Biochemist: The target is a SnoaL-like protein from Streptomyces, possibly just one domain of it: MTATTDVAEILTLRPEVPGWLVDHYALVDAGDLEGYSKDFAEDLTLTFGALPPLHGKAAAVQALRAAHETHAMQHTFRNVWDAHGHVMIQFQERFTFPDGRVETVPTMAVIRHDAHVISSLQVFIDRAPFVTVP

The starting design is a 78-residue minibinder: MSRRAREFARTFAEEFKDDPDQFEAFLDALEEIVREAGGEAGDYIEEFAETMLELFGVDEETIRERLERLLRLAEELR

Where does it sit?

Structural biologist: Its helices lie across the target's strands, around Trp81, Met88, Met108, Val110 and Phe124, and reach the loop at Gly49 and Ala50. Every structure and binding outcome here is computed, not measured. Mutated positions always belong to the binder, and the residues they touch to the target.

Biochemist: Take Met1→Leu + Arg4→Ile + Phe12→Arg + Ala29→Phe. Met1 grazes Trp81, Arg4 has a backbone hydrogen bond with Asn79, Phe12 rests on Met108, and Ala29 on Val110. Improvement or regression?

Structural biologist: A large predicted regression, with no reliable pose. Charge against Met108 or bulk against Val110 could be responsible.

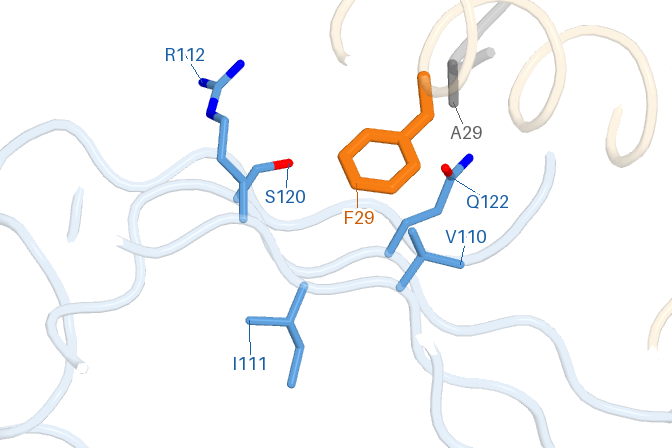
Ala29→Phe near target Val110, Arg112 and Gln122, with the old side chain gray, the new one orange and target residues blue. Each close-up shows one of several predicted models, with close polar atoms joined by dashes; the text goes by what most predictions agree on, which may be fewer bonds.

Biochemist: In helix 2, Gln22 touches Gly49 and hydrogen-bonds to the Ile125 backbone. Does Gln22→Arg strengthen the hold?

Structural biologist: No, predicted binding gets much weaker, and no convincing complex forms. The longer, charged arginine probably cannot reproduce glutamine's fit against that backbone.

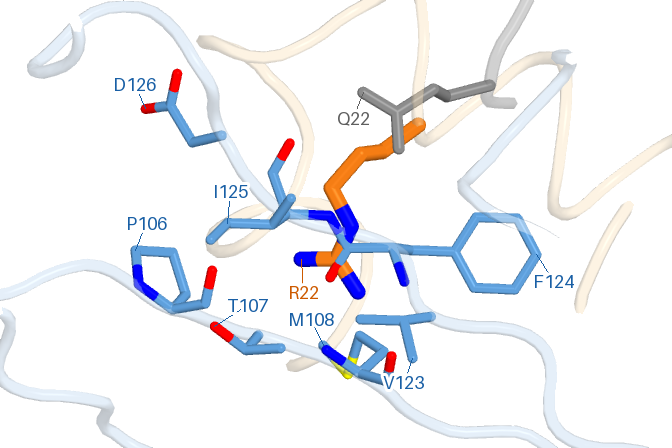
Gln22→Arg, overlaid on the earlier pose, near target Phe124, Ile125 and Asp126.

Biochemist: Thr11 lies against Gln90 and Ile45 skims Met88, while Gln22 and Ala29 sit as before. Which way does Thr11→Lys + Gln22→Phe + Ala29→Trp + Ile45→Lys push binding?

Structural biologist: Sharply downward in the prediction, leaving the placement uncertain. Phenylalanine cannot make glutamine's side-chain hydrogen bond, and tryptophan may crowd Val110.

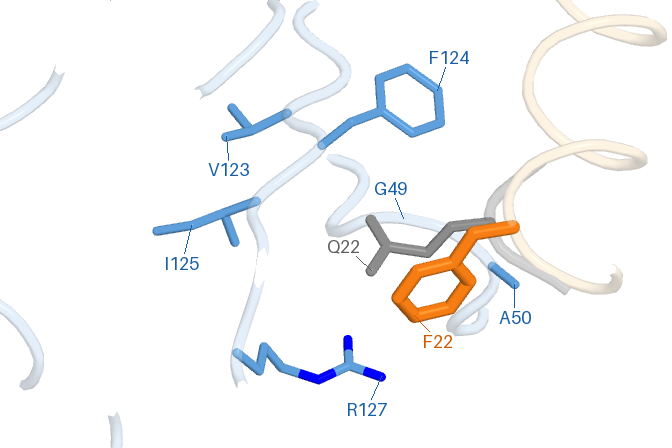
Gln22→Phe, overlaid on the earlier pose, near target Gly49, Phe124 and Ile125.

Biochemist: Arg4 meets Asn79, Pro20 has no steady partner, Ala37 brushes His86, and Tyr44 covers Trp81 and Met88. Can I order Arg4→Leu + Pro20→Lys + Ala37→Leu + Tyr44→Phe without losing binding?

Structural biologist: Yes, predicted binding improves greatly, and this becomes the running best. Leu4 packs against Asn79 and Trp81, Leu37 reaches Ala83 and His86, and Phe44 keeps tyrosine's partners. Lys20 makes no steady contact, and the binder's Phe16 leaves Met108. More nonpolar cover around Trp81 and His86 plausibly helps, though no mutation is isolated.

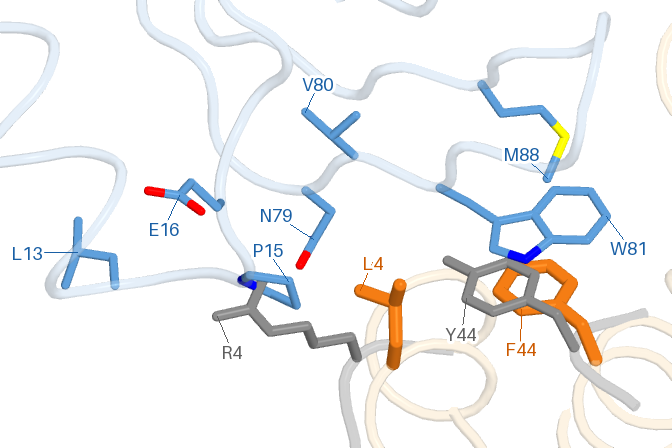
Arg4→Leu and Tyr44→Phe near target Asn79, Trp81 and Met88.

Biochemist: Phe8 spans Asn79, Trp81, Met88, Gln90 and Met108. Phe16 lies on Phe124 through Asp126, Gln22 bonds to Ile125, and Leu30 meets Met88. What does Phe8→Leu + Phe16→Ile + Gln22→Leu + Leu30→Val do to the complex?

Structural biologist: It weakens it severely in the model, with no dependable pose. Shrinking several hydrophobic side chains while removing a hydrogen bond probably costs too much.

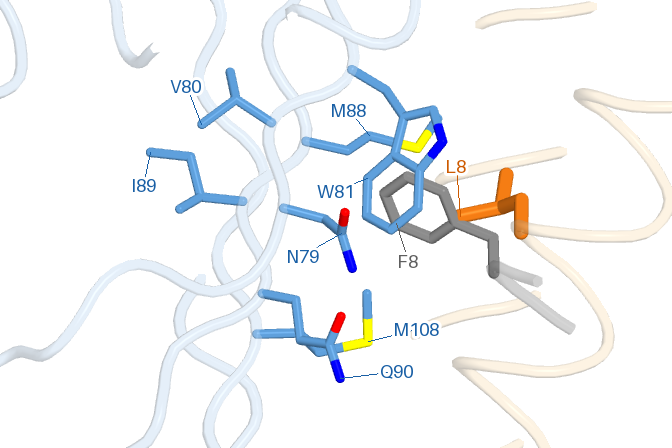
Phe8→Leu near target Asn79, Met88, Gln90 and Met108.

Biochemist: Ile33 sits among Trp81, His86 and Met88, Glu36 pairs with His86 and Arg112, and Ala41 touches Trp81. Gln22 still holds Ile125. What is the impact of Gln22→Tyr + Ile33→Val + Glu36→Gly + Ala41→Glu?

Structural biologist: Predicted strength decreases steeply, and the binder finds no clear position. Glycine removes a salt bridge and may loosen the helix, while glutamate puts charge against Trp81.

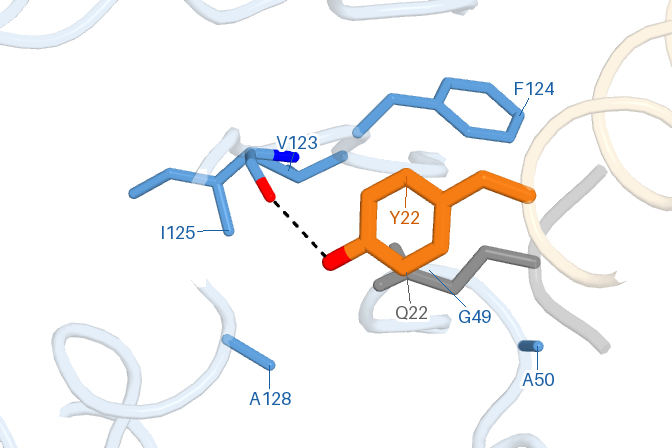
Gln22→Tyr near target Gly49, Phe124 and Ile125.

Biochemist: Besides Phe8's broad patch, Glu15 touches Pro106, Ile45 touches Trp81, and Phe26 covers Met88, Met108, Val110 and Phe124. Is Phe8→Ile + Glu15→Asp + Phe26→Tyr + Ile45→Ala an improvement or a regression?

Structural biologist: A major computed regression, without a trustworthy pose. Tyrosine's hydroxyl may be unwelcome in that greasy patch, and the smaller residues may leave gaps.

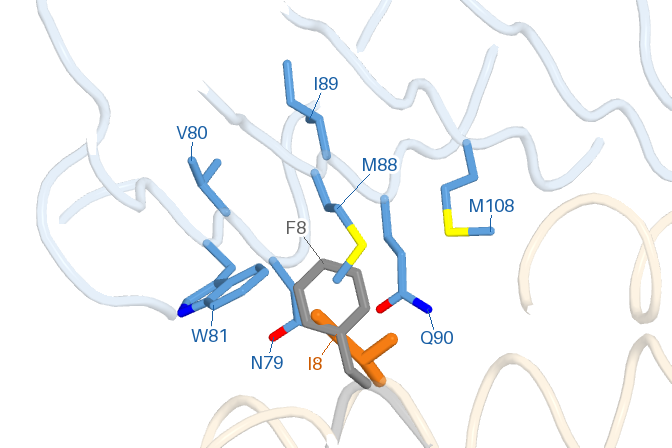
Phe8→Ile, overlaid on the earlier pose, near target Asn79, Met88 and Gln90.

Biochemist: Phe12 contacts Met108, Asp21 barely reaches Ala50, and Leu30 and Ile33 share Met88. Does Phe12→Tyr + Asp21→Trp + Leu30→Asp + Ile33→Thr tighten the grip?

Structural biologist: No, the modelled grip is far weaker and the pose unresolved. Burying aspartate and threonine against Met88 would likely cost them water without supplying polar partners.

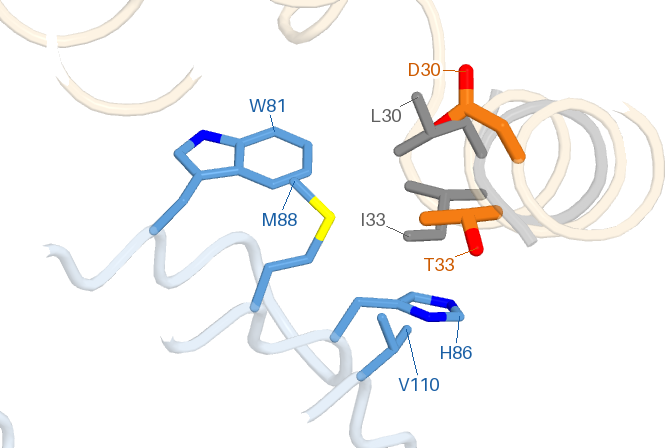
Ile33→Thr and Leu30→Asp, overlaid on the earlier pose, near target Trp81, His86 and Met88.

Biochemist: Phe16 rests on Phe124, Ala25 on Ala50, Phe26 on the patch around Met108, and Ala41 on Trp81. Where does Phe16→Met + Ala25→Ser + Phe26→Gln + Ala41→Pro send binding?

Structural biologist: Far downward, by prediction, with no settled arrangement. Glutamine gives up a central aromatic contact and proline may distort helix 3; either could suffice.

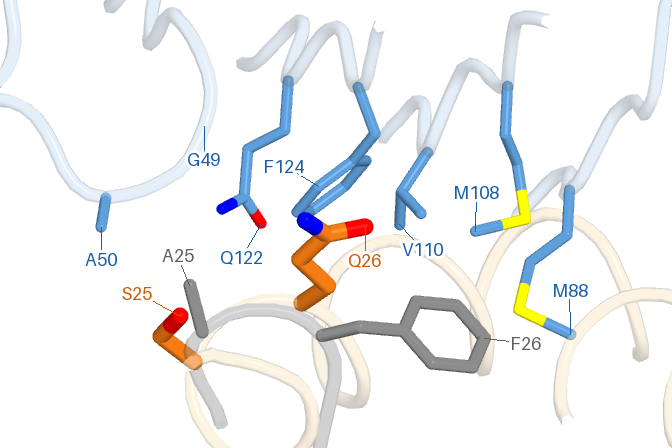
Phe26→Gln and Ala25→Ser, overlaid on the earlier pose, near target Ala50, Met108 and Phe124.

Biochemist: In helix 1, Thr11 leans on Gln90. Is Thr11→Asn safe to order?

Structural biologist: Yes, binding is expected to improve, making this the running best. Asn11 hydrogen-bonds to Gln90. Amides can both donate and accept hydrogen bonds, so that pairing probably explains the gain.

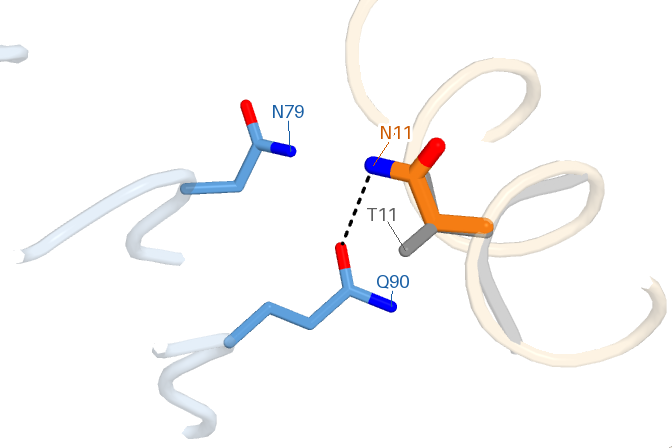
Thr11→Asn near target Asn79 and Gln90.

Biochemist: Ala25 sits against Ala50 in the target's loop. What does Ala25→Gln do to the complex's strength?

Structural biologist: Nothing notable in the prediction, so the running best stands. Glutamine only brushes Gly49, Ala50, Gln122 and Phe124, apparently trading a small snug contact for loose ones.

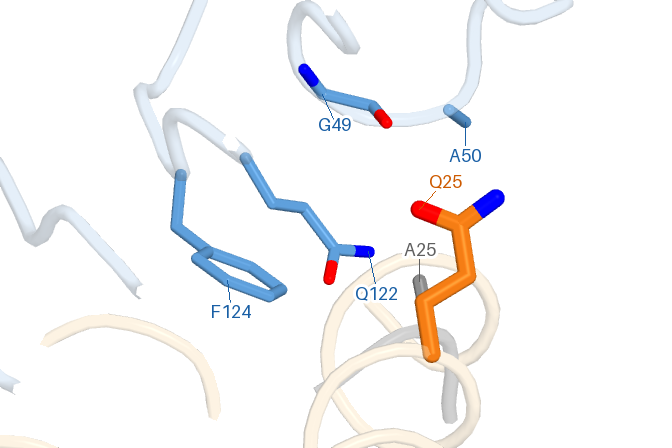
Ala25→Gln near target Gly49, Ala50, Gln122 and Phe124.

Biochemist: Leu4 contacts Asn79 and Trp81, Glu7 skims Asn79 and Gln90, and Gln22 and Ala25 face the loop. What is the impact of Leu4→Ile + Glu7→Tyr + Gln22→Leu + Ala25→Met?

Structural biologist: Computed binding strength falls heavily, and no credible pose remains. Losing Gln22's bond to Ile125 is again a suspect, though the other mutations may contribute.

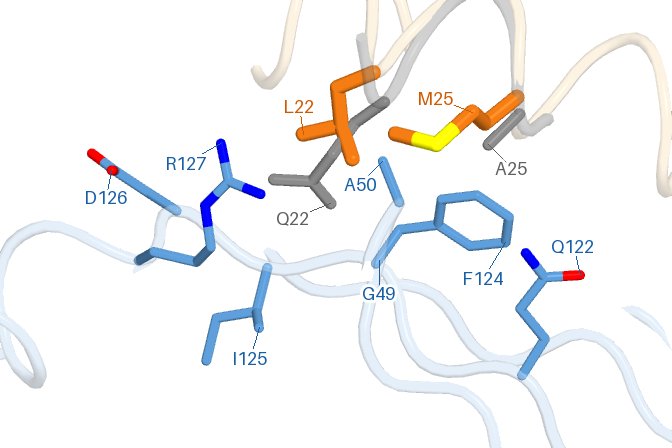
Gln22→Leu and Ala25→Met, overlaid on the earlier pose, near target Ala50, Phe124 and Ile125.

Biochemist: Met1 has no steady contact, Phe8 spreads over the strands, Glu15 touches Pro106, and Glu36 pairs with His86 and Arg112. Is Met1→Pro + Phe8→Met + Glu15→Gln + Glu36→Asp better or worse than the running best?

Structural biologist: Better in the prediction, so it takes over. Pro1 stays free. Met8 keeps Asn79, Met88 and a backbone hydrogen bond with Gln90. Gln15 stays on Pro106, and Asp36 keeps His86 but loses the salt bridge. The binder's Phe12 gains Phe124, while its Gln22 loses that contact and its Asn11 loses the Gln90 bond. These contacts don't readily explain the gain, though removing negative charge near the target's Asp126 might help.

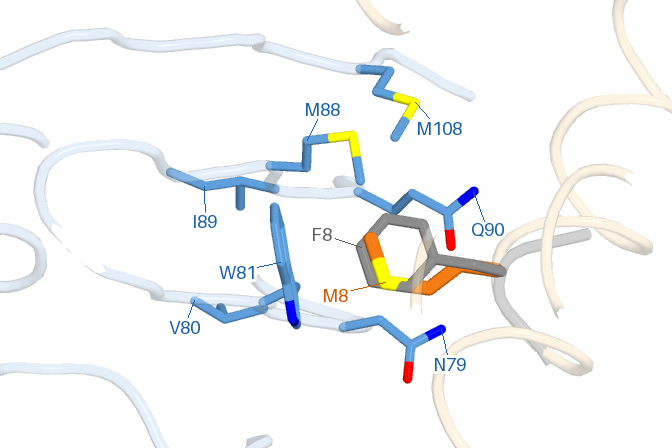
Phe8→Met near target Asn79, Met88 and Gln90.

Biochemist: Gln22 bonds to Ile125, Ala29 grazes Val110, Leu30 meets Met88, and Leu37 lies on His84 and His86. Does Gln22→Asp + Ala29→Val + Leu30→Val + Leu37→Asn strengthen binding?

Structural biologist: No, predicted binding gets weaker. Asp22 bonds to the Ala50 backbone instead, Val29 packs against Val110, Val30 hardly reaches Met88, and Asn37 hydrogen-bonds to His86. The binder's Phe12 and Phe16 lose Phe124 and Ile125, respectively. The new polar bonds apparently don't repay the lost packing.

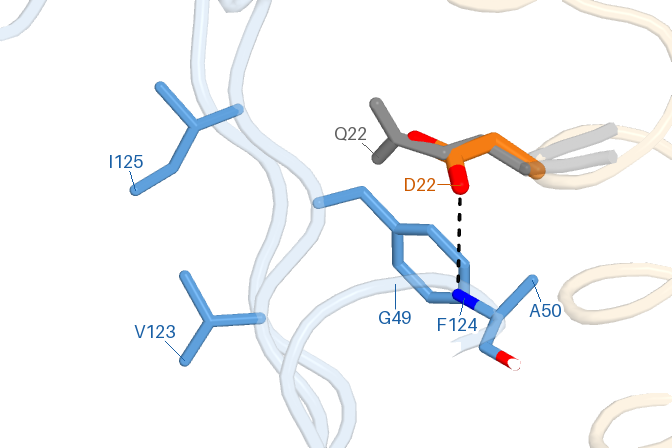
Gln22→Asp near target Ala50, Phe124 and Ile125.

Biochemist: Glu7 touches Asn79, Gln15 touches Pro106, and Leu30 and Ile33 flank Met88. In which direction does Glu7→Leu + Gln15→Met + Leu30→Ile + Ile33→Tyr move binding?

Structural biologist: Steeply downward in the model, despite new contacts. Leu7 only grazes Asn79 and Gln90, Met15 extends to Met108 and Phe124, and Ile30 keeps Met88. Tyr33 leaves Met88 and bonds to the Val87 and Ile111 backbones. The binder's Phe12 and Phe16 again lose Phe124 and Ile125, so the bulky tyrosine may be shifting the fit.

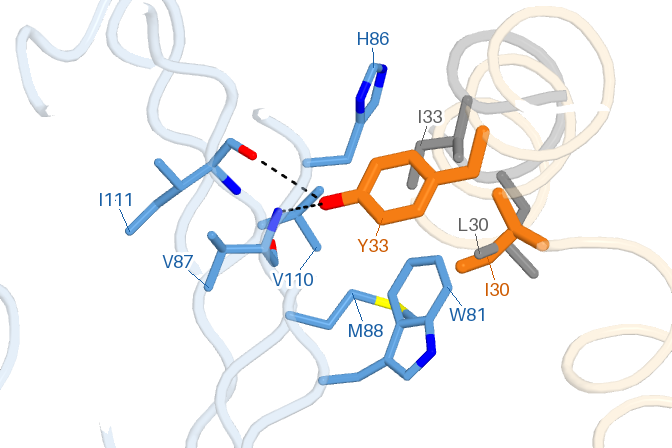
Ile33→Tyr and Leu30→Ile near target Val87, Met88 and Ile111.

Biochemist: Met8 contacts Asn79, Met88 and Gln90, with Gln15 on Pro106, Gln22 at Ile125 and Ala25 on Ala50. Can I order Met8→Asn + Gln15→Met + Gln22→Met + Ala25→Leu without worry?

Structural biologist: No, predicted binding drops a long way. Asn8 retains only Asn79, and Met22 touches Gly49 and Phe124 without the Ile125 bond. Met15 reaches Met108, and Leu25 stays on Ala50. The binder's Leu4 leaves Asn79 and Trp81 while its Phe12 moves onto Asn79 and Met88, suggesting that helix 1 slips without a hydrophobic residue at position 8.

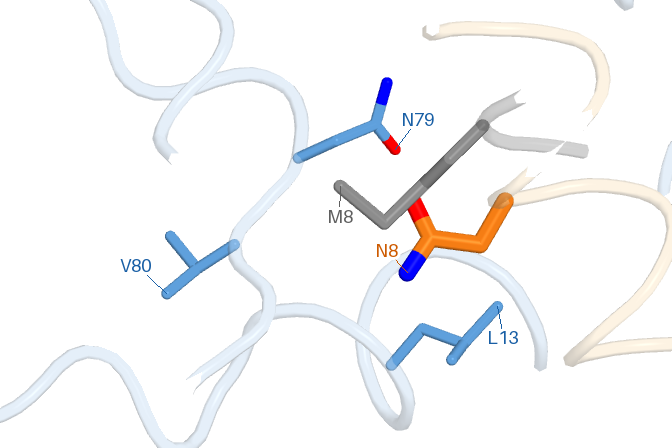
Met8→Asn, with the old binder overlaid on the new pose, near target Leu13, Asn79 and Val80.

Biochemist: Ala25 still rests on Ala50. What does Ala25→Gln do to the complex in this background?

Structural biologist: Predicted strength barely changes, and the mutation isn't kept. Gln25 skims Thr47, the loop, Gln122 and Phe124. The binder's Gln22 gains packing and its Asp36 pairs with Arg112, without evident benefit.

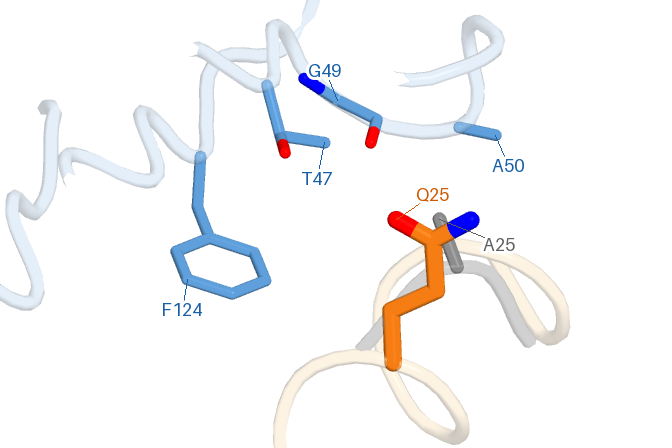
Ala25→Gln near target Thr47, Gly49, Ala50 and Phe124.

Biochemist: Which design is best overall?

Structural biologist: The one carrying Met1→Pro + Arg4→Leu + Phe8→Met + Thr11→Asn + Glu15→Gln + Pro20→Lys + Glu36→Asp + Ala37→Leu + Tyr44→Phe. It has a confidently modelled interface and far better predicted binding than the start: PSRLAREMARNFAEQFKDDKDQFEAFLDALEEIVRDLGGEAGDFIEEFAETMLELFGVDEETIRERLERLLRLAEELR

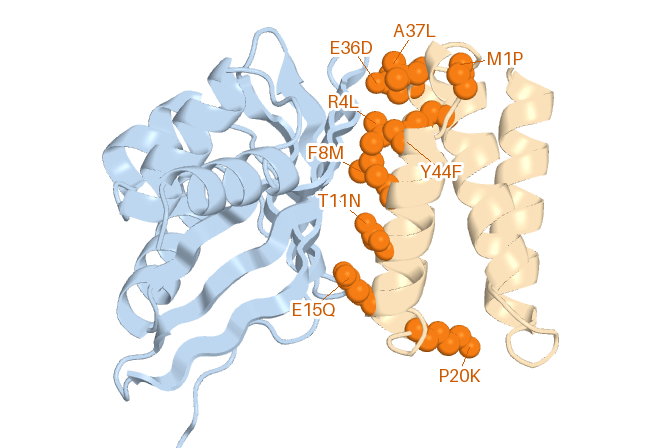
The whole final complex, target pale blue and binder pale orange, with side chains that differ from the start as orange spheres.

Biochemist: So what does this target want from a binder?

Structural biologist: The predictions favor hydrophobic cover across its strands. The binder's Leu4, Ile33, Ala41 and Phe44 surround Trp81, its Met8, Phe26 and Leu30 meet Met88, its Phe12 and Phe16 reach Phe124, and its Leu37 covers His84 and His86.

Around that core, they favor well-placed polar groups: Gln22 bonding to the target's Ile125 backbone, Asp36 at His86, and Glu32 pairing with Arg112. Asparagine at binder position 11 helps on its own, although its bond to Gln90 doesn't persist, and position 25 accepts alanine or glutamine.

They disfavor replacing Gln22, putting polar residues at binder positions 8, 26, 30 or 33, and adding large rings at 29 or 33. Apart from Gln22→Arg, those warnings come from combined mutations, so the blame on any one position remains an inference.